# Side-chain preferences of a nanobody modelled against a DUF4911 domain

The site on this DUF4911 domain-containing protein, from Bacteria candidate phyla, poses a problem of mixed chemistry. Its helices present aliphatic and aromatic side chains among acidic and basic ones, so a binder must cover nonpolar surface while accommodating nearby charges. All structures and binding outcomes here are computational predictions, and none comes from an assay.

Target: MKNPVEPPEDTVALFVEMNEKDVHFLEMIIIAYDGVAHLRRDWFERDGRRFFKILVSPDLVDELRRILDNTKKYIQIGEIRTSL

Starting nanobody: QVQLQESGGGLVQAGDSLRLSCTTSGSIFGSSAVGWFRQAPGEEREFGASITRSGRTEYADSVKGRFTISRDNAKNTVYLQMNSLKAEDTAVYYCAALNVRGGRDGQIHIYWGQGTQVTVSS

Co-folded model of the target and the binder:
Amino acid sequence: MKNPVEPPEDTVALFVEMNEKDVHFLEMIIIAYDGVAHLRRDWFERDGRRFFKILVSPDLVDELRRILDNTKKYIQIGEIRTSL
Amino acid sequence: QVQLQESGGGLVQAGDSLRLSCTTSGSIFGSSAVGWFRQAPGEEREFGASITRSGRTEYADSVKGRFTISRDNAKNTVYLQMNSLKAEDTAVYYCAALNVRGGRDGQIHIYWGQGTQVTVSS
Repeated sequence: MKNPVEPPEDTVALFVEMNEKDVHFLEMIIIAYDGVAHLRRDWFERDGRRFFKILVSPDLVDELRRILDNTKKYIQIGEIRTSL
Repeated sequence: QVQLQESGGGLVQAGDSLRLSCTTSGSIFGSSAVGWFRQAPGEEREFGASITRSGRTEYADSVKGRFTISRDNAKNTVYLQMNSLKAEDTAVYYCAALNVRGGRDGQIHIYWGQGTQVTVSS
């Protein structure tokens, strides 16, 4: 509980359906946007589908969605959810 | 106007090393990342390794510990040192430069080189 740094309380989570093999590629893209979001490497399974969590500031959510849409040219990205 | 040139590919034996080079034109080191990808015949293009402008690196699990990505900003060149090569590393290796502008515009420009063949025989 006494973590040295806590995320801003206004951080939003997006859960992105994608293949684990592509996570490093997506992370490269996100990091290139100089801190737009933080991709979590652990995954969540729901109904046989895998989701990866991305933390983002509320005022950057639209940019992140646009980045994800643009990334679909290169990797398969499925459903994007705000909750599991 | 990003120009990418890969070099260093070739035919080698399993266990050998190779170093690939990706030489880039100026704006790529004003942008955010360079990566190496590979594609074997009949397969999808696969991420291998990347390095950011600040030097942060990422590797696919299949190459971690054997491949090392590095950059030389003075030469606008990114290297991929490939050690302990295996037959399954046979692929065309592509350099890719990721050019992004501002944190909010969402635009991604990925520039690909033509690729360099790496063939690892047993």

Numbering runs sequentially along each chain and follows no antibody scheme. Initially, the binder's framework and CDR2 loop lie against the target helix bearing His24 and Met28, while CDR3 reaches past target Tyr33 to the helix bearing Arg66 and Asn70. Each trial mutates the binder and compares it with the parent, the best design so far.

## 1. Ala33Pro and Leu98Arg

Ala33 in the binder's CDR1 grazes target Met28, and Leu98 in CDR3 rests on target Ile29 and Ala32. With these mutations, the predicted association seems to deteriorate, and the parent stays. The variant cannot be placed reliably on the target. A charge against nonpolar surface or a backbone constrained by proline could be responsible.

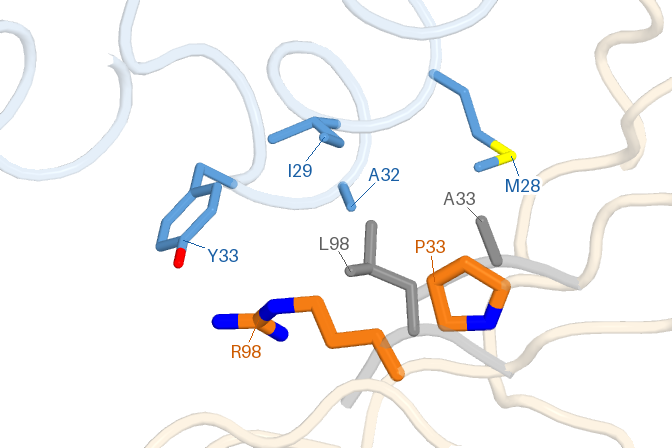
Leu98Arg and Ala33Pro laid onto the parent's pose near target Met28, Ile29, Ala32 and Tyr33, with old side chains gray, new ones orange and target residues blue. In every panel, a dashed line is a polar contact in that particular model; a bond that most other predictions lack is treated as absent in the text.

## 2. Gly103Glu and Gln107Ser

In CDR3, Gly103 lies at the edge of target Tyr33 and Glu63, and Gln107 hydrogen-bonds to that tyrosine through its backbone. If these mutations are made, the binder is expected to bind about equally well, so neither is kept. Glu103 finds no lasting partner, and Ser107 only brushes target Tyr33 and Asn70. The pose shifts, and gains elsewhere may offset the losses.

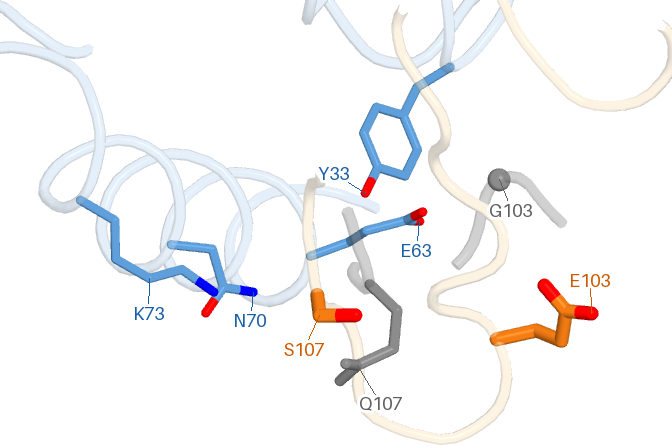
Gln107Ser and Gly103Glu near target Tyr33, Glu63, Asn70 and Lys73.

## 3. Gly102Arg

Gly102 in CDR3 makes only glancing contact with target Tyr33. On this prediction, arginine would make binding stronger, and the variant becomes the parent. Arg102 lies against target Tyr33, Val36 and Leu60, hydrogen-bonds to the Asp34 backbone and forms a salt bridge with Glu63. Its long side chain probably helps by covering surface that glycine leaves unused.

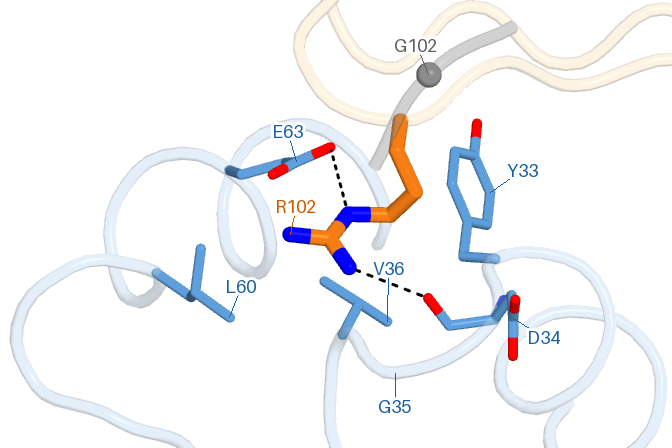
Gly102Arg near target Tyr33, Asp34, Val36, Leu60 and Glu63.

## 4. Ile108Phe

Ile108 in CDR3 sits against target Ile29, Asn70, Thr71 and Tyr74, with a backbone hydrogen bond to Tyr74. For phenylalanine, the predicted outcome is a gain of affinity, and the mutation is carried forward. Phe108 loses the hydrogen bond but keeps the packing and also reaches target Tyr33. The broader ring plausibly fills the space between the helices more completely.

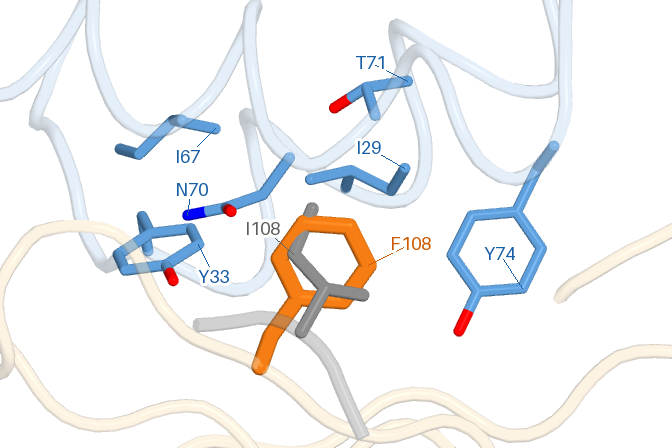
Ile108Phe near target Ile29, Tyr33, Asn70, Thr71 and Tyr74.

## 5. Arg56Phe and Leu98Glu

Arg56 in CDR2 leans on target Ile31, while Leu98 covers target Met28, Ile29 and Ala32. The pair is a probable large impairment of predicted binding and is discarded. Phe56 still meets Ile31, but Glu98 loses Ala32, and the backbone hydrogen bond from binder Asp105 to target Asn70 disappears. Burying a carboxylate on nonpolar surface is a likely cost, although Phe56 may contribute.

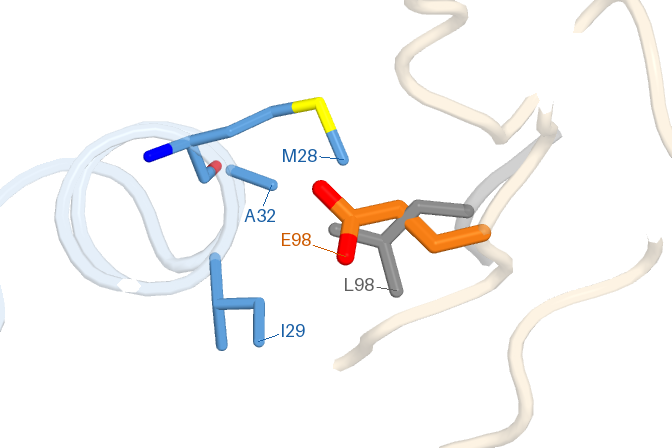
Leu98Glu near target Met28, Ile29 and Ala32.

## 6. Asp105Trp and Gly106Trp

In CDR3, Asp105 forms a salt bridge with target Arg66 and a backbone hydrogen bond to Asn70. The Gly106 backbone bonds to target Tyr33 and Asn70. With tryptophan at both positions, the modelled association seems to hold, and the parent is unchanged. The backbone bonds persist, and Trp106 spreads over target Tyr33, Glu63, Arg66 and Ile67. Lost salt bridges, from position 105 to Arg66 and from binder Arg102 to Glu63, may cancel that gain.

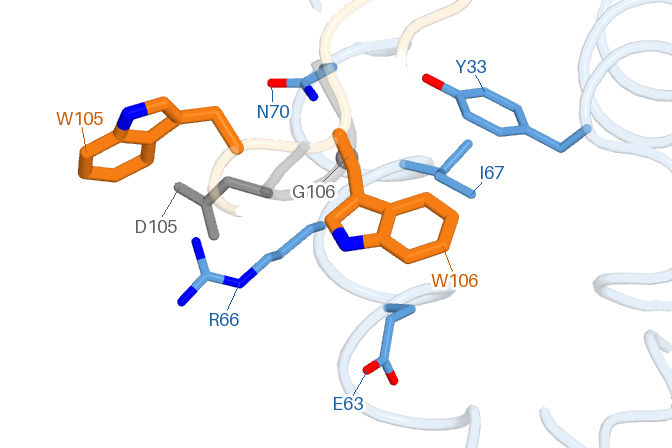
Gly106Trp and Asp105Trp near target Tyr33, Glu63, Arg66, Ile67 and Asn70.

## 7. Gly106Ile

Gly106, which holds target Tyr33 and Asn70 through its backbone, is now changed alone. If isoleucine is introduced, the binder is predicted to bind far worse, so glycine stays. Ile106 touches the same target residues as tryptophan did, but the backbone bonds vanish, as does that between binder Asp105 and target Asn70. Branching at the β-carbon may disfavor the loop conformation these bonds require.

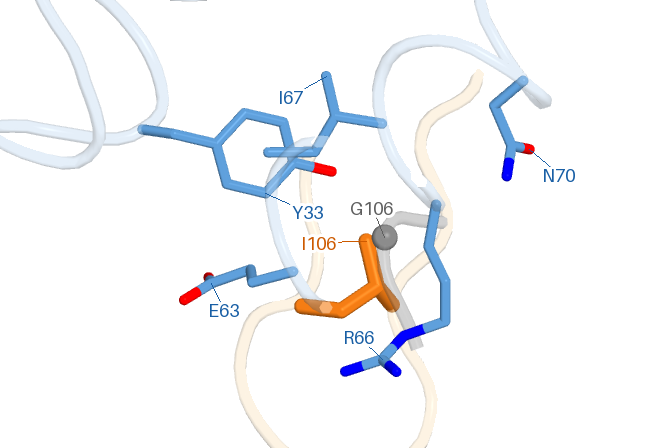
Gly106Ile near target Tyr33, Glu63, Arg66, Ile67 and Asn70.

## 8. Tyr59Gln and Arg102Met

Tyr59 in CDR2 skims target His24, while Arg102 lies along target Tyr33, Val36 and Glu63, pairing with the glutamate's charge. On this prediction, the mutations would leave binding about the same, and they are not adopted. Gln59 remains peripheral, and Met102 preserves the packing without the salt bridge. Reach may therefore matter more than charge at position 102.

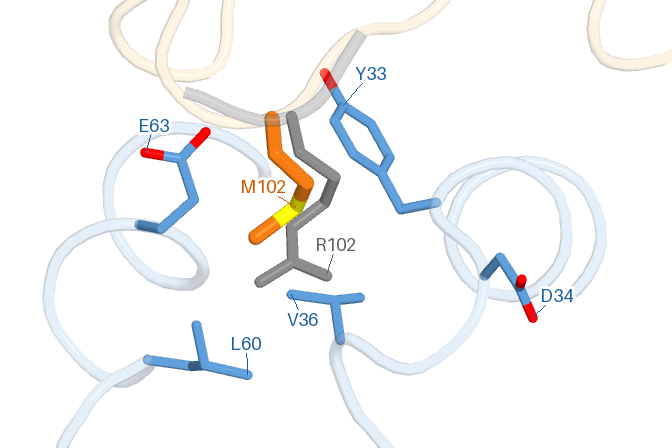
Arg102Met near target Tyr33, Asp34, Val36, Leu60 and Glu63.

## 9. Gly106Trp and Gln107Ser

Both parent residues bond to target Tyr33 through their backbones, and Gly106 also bonds to Asn70. For this pair, the predicted outcome is higher affinity, and the variant becomes the parent. Those bonds survive, Trp106 covers target Tyr33, Glu63, Arg66 and Ile67, and the backbone of binder Arg101 gains a bond to Tyr33. Added packing is a plausible cause, with binder Asp105 retained this time, but the serine's share is not isolated.

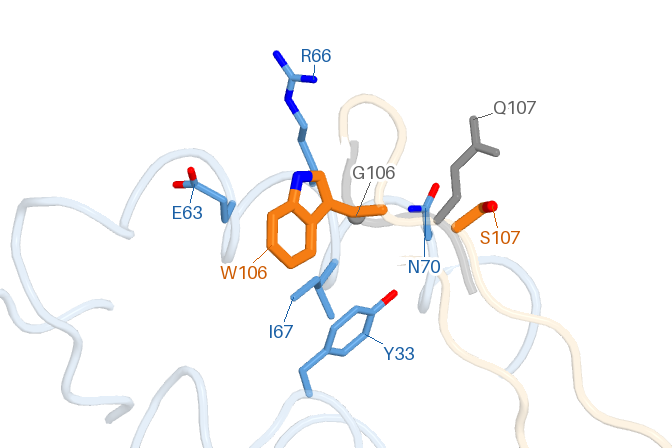
Gly106Trp and Gln107Ser near target Tyr33, Glu63, Arg66, Ile67 and Asn70.

## 10. Arg104Pro and Ile110Val

In CDR3, Arg104 contacts target Arg66 through a backbone hydrogen bond, and Ile110 rests on target Phe25 and Tyr74. The predicted effect is probably a wash, and the parent stands. Pro104 keeps the bond, while Val110 keeps both aromatic neighbors and adds a backbone bond to Tyr74. These preserved contacts may explain the tolerance.

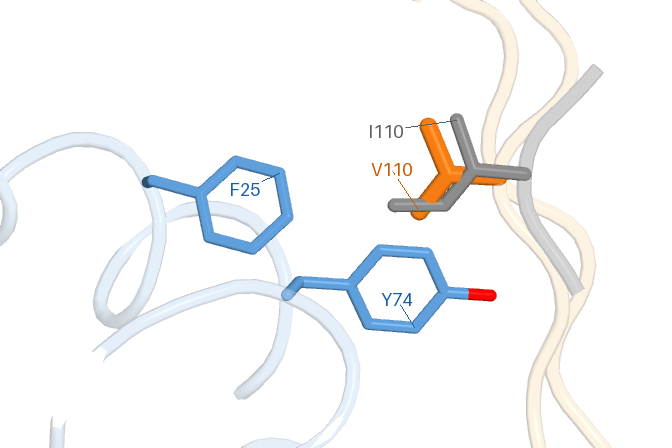
Ile110Val near target Phe25 and Tyr74.

## 11. Trp106Ile

Trp106 covers target Tyr33, Glu63, Arg66 and Ile67 and bonds through its backbone to Tyr33 and Asn70. With isoleucine, the computed association seems to deteriorate sharply, so tryptophan remains. Ile106 loses Tyr33 and Ile67, and binder Asp105 again loses its bond to target Asn70. Since even glycine outperforms isoleucine here, side-chain shape probably matters beyond hydrophobicity.

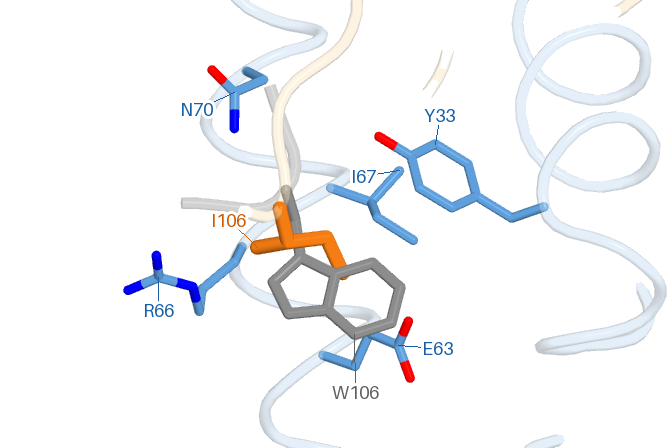
Trp106Ile near target Tyr33, Glu63, Arg66, Ile67 and Asn70.

## 12. Val100Pro and Ser107Thr

Val100 in CDR3 sits on target Ala32 and Tyr33, and the Ser107 backbone bonds to that tyrosine. If both mutations are made, the binder is expected to bind much less well, and they are dropped. Pro100 keeps its neighbors and Thr107 adds contact with target Asn70, but binder Asp105 and Trp106 lose their backbone bonds to Asn70. The loop may be seated less favorably.

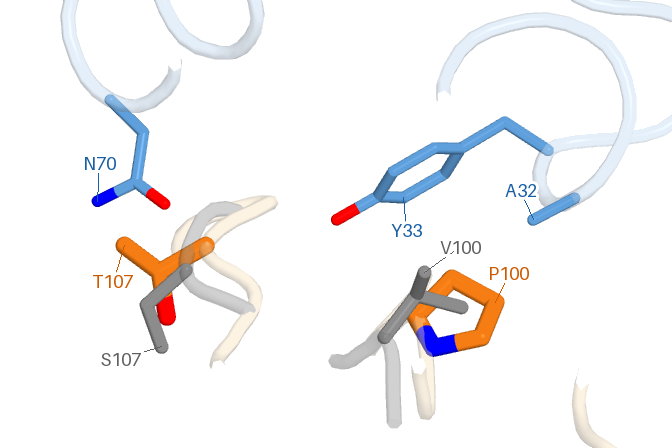
Val100Pro and Ser107Thr near target Ala32, Tyr33 and Asn70.

## 13. Val100Pro

Val100, against target Ala32 and Tyr33, is now replaced alone. On this prediction, proline would make binding weaker, and valine is retained. The contacts are unchanged and do not explain the loss, though backbone strain is possible. The milder penalty suggests that Ser107Thr adds its own cost in trial 12.

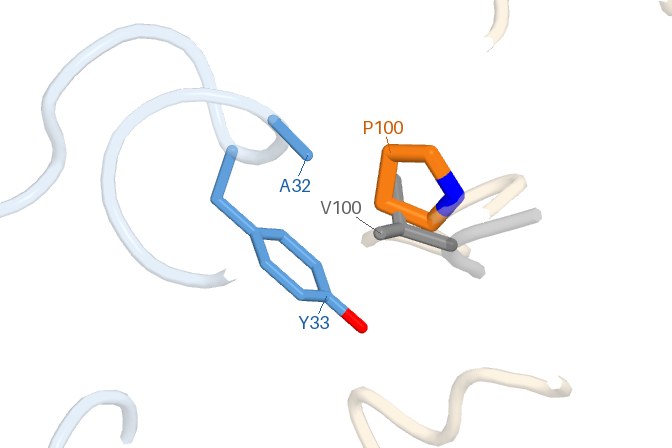
Val100Pro near target Ala32 and Tyr33.

## 14. Ser32Asn

Ser32 in the binder's CDR1 makes only slight contact with target Ala32. For asparagine, the predicted outcome is essentially no change in affinity, and the parent stays. Asn32 settles against the alanine, but this small peripheral contact apparently adds little.

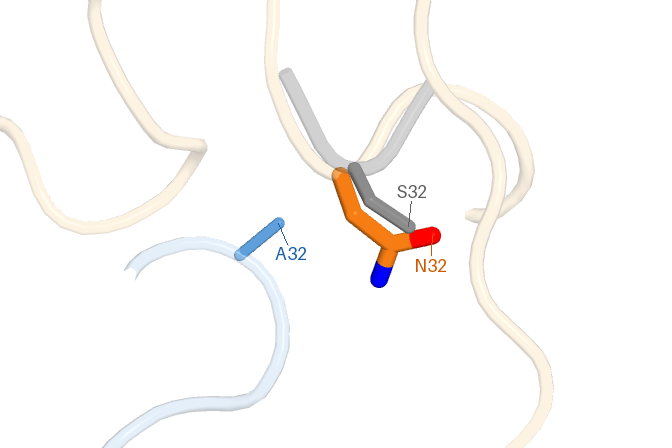
Binder Ser32Asn near target Ala32.

## 15. Glu58Leu and Arg104Pro

Glu58 in CDR2 hydrogen-bonds to target His24 but lies against the like-charged Glu27, and the Arg104 backbone bonds to target Arg66. The pair is a probable improvement in predicted binding and is carried forward. Leu58 lies across target His24, Glu27 and Met28, while Pro104 keeps the backbone bond. Exchanging repulsion for nonpolar packing is the likelier cause, since Arg104Pro also appears in the neutral trial 10, but neither mutation is tested alone.

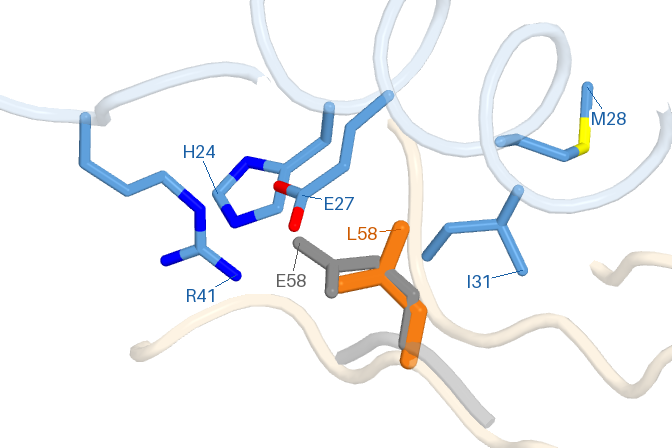
Glu58Leu near target His24, Glu27, Met28, Ile31 and Arg41.

## 16. Arg102Pro

In this parent, Arg102 rests on target Tyr33 and hydrogen-bonds to the backbone of Tyr33 and Asp34. With proline, the predicted association seems to weaken, so arginine stays. Pro102 loses the bonds and only grazes Tyr33. Like glycine, it probably lacks the reach of arginine or methionine.

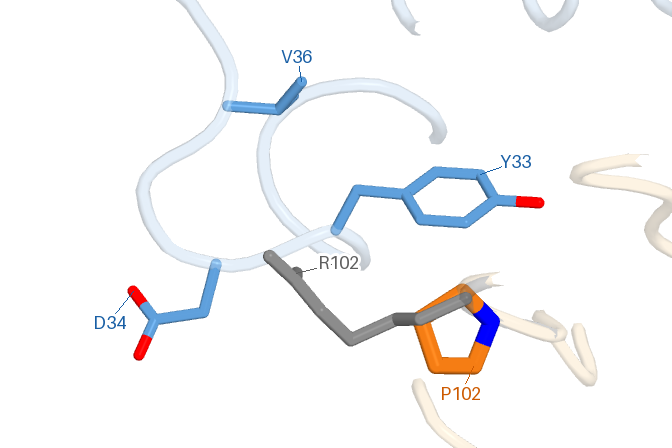
Arg102Pro near target Tyr33, Asp34 and Val36.

## 17. Leu98Met and Arg101Ile

In CDR3, Leu98 contacts target Met28 and Ile29, and the Arg101 backbone bonds to target Tyr33. If these mutations are made, the binder is predicted to bind worse, and neither is kept. Met98 and Ile101 make the same contacts, leaving the loss unexplained and attributable to either.

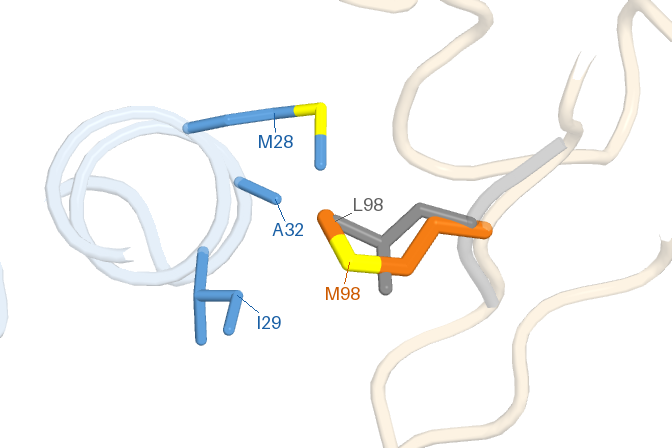
Leu98Met near target Met28, Ile29 and Ala32.

## 18. Trp106Gly and Phe108Pro

Trp106 spans target Tyr33, Glu63, Arg66 and Ile67, while Phe108 meets target Ile29, Asn70, Thr71 and Tyr74. On this prediction, the pair would make binding weaker, and the parent stands. Gly106 retains only a backbone bond to Asn70. Pro108 touches Ile29, Tyr33 and Asn70 and bonds to Tyr74 through its backbone, but loses Thr71. Binder Arg101, Asp105 and Ser107 also lose backbone bonds, suggesting that the aromatic rings help seat the loop as well as cover the target.

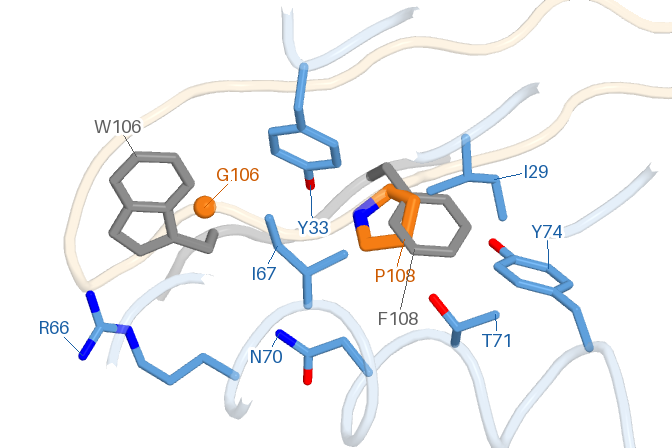
Phe108Pro and Trp106Gly near target Ile29, Tyr33, Arg66, Ile67, Asn70, Thr71 and Tyr74.

## The resulting design

The best design is that of trial 15, carrying Glu58Leu, Gly102Arg, Arg104Pro, Gly106Trp, Gln107Ser and Ile108Phe. It is predicted to bind far better than the starting nanobody, with a confidently modelled interface.

Final nanobody: QVQLQESGGGLVQAGDSLRLSCTTSGSIFGSSAVGWFRQAPGEEREFGASITRSGRTLYADSVKGRFTISRDNAKNTVYLQMNSLKAEDTAVYYCAALNVRRGPDWSFHIYWGQGTQVTVSS

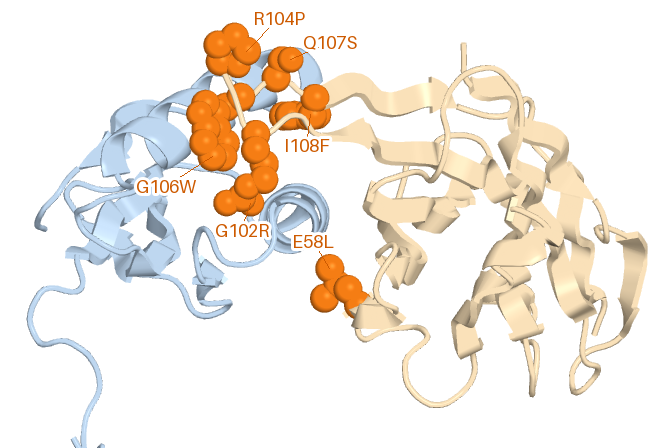
The final complex, with the target pale blue, the binder pale orange and side chains that differ from the start shown as orange spheres.

## What the target wants from a binder

The predictions favor a CDR3 that combines broad packing with backbone hydrogen bonds to target Tyr33, Arg66 and Asn70. They favor a long side chain at binder position 102, beside target Tyr33, and aromatic rings at 106 and 108: tryptophan over target Tyr33, Glu63, Arg66 and Ile67, and phenylalanine between Ile29 and Tyr74.

Along the target helix bearing Met28, the favored contacts are largely nonpolar, from binder Leu58, Leu98 and Val100, supported by framework Phe37 and Phe47. Binder Ile110 covers target Phe25 and Tyr74, where valine also appears acceptable.

The clearest choices to avoid are isoleucine at 106 and proline at 100 or 102. Evidence from paired mutations also argues against charge at 98, threonine at 107 and an acid facing target Glu27. Every large predicted loss coincides with a broken backbone bond from binder Asp105 to target Asn70, so the predictions favor adding side-chain contact while preserving the loop's backbone hold.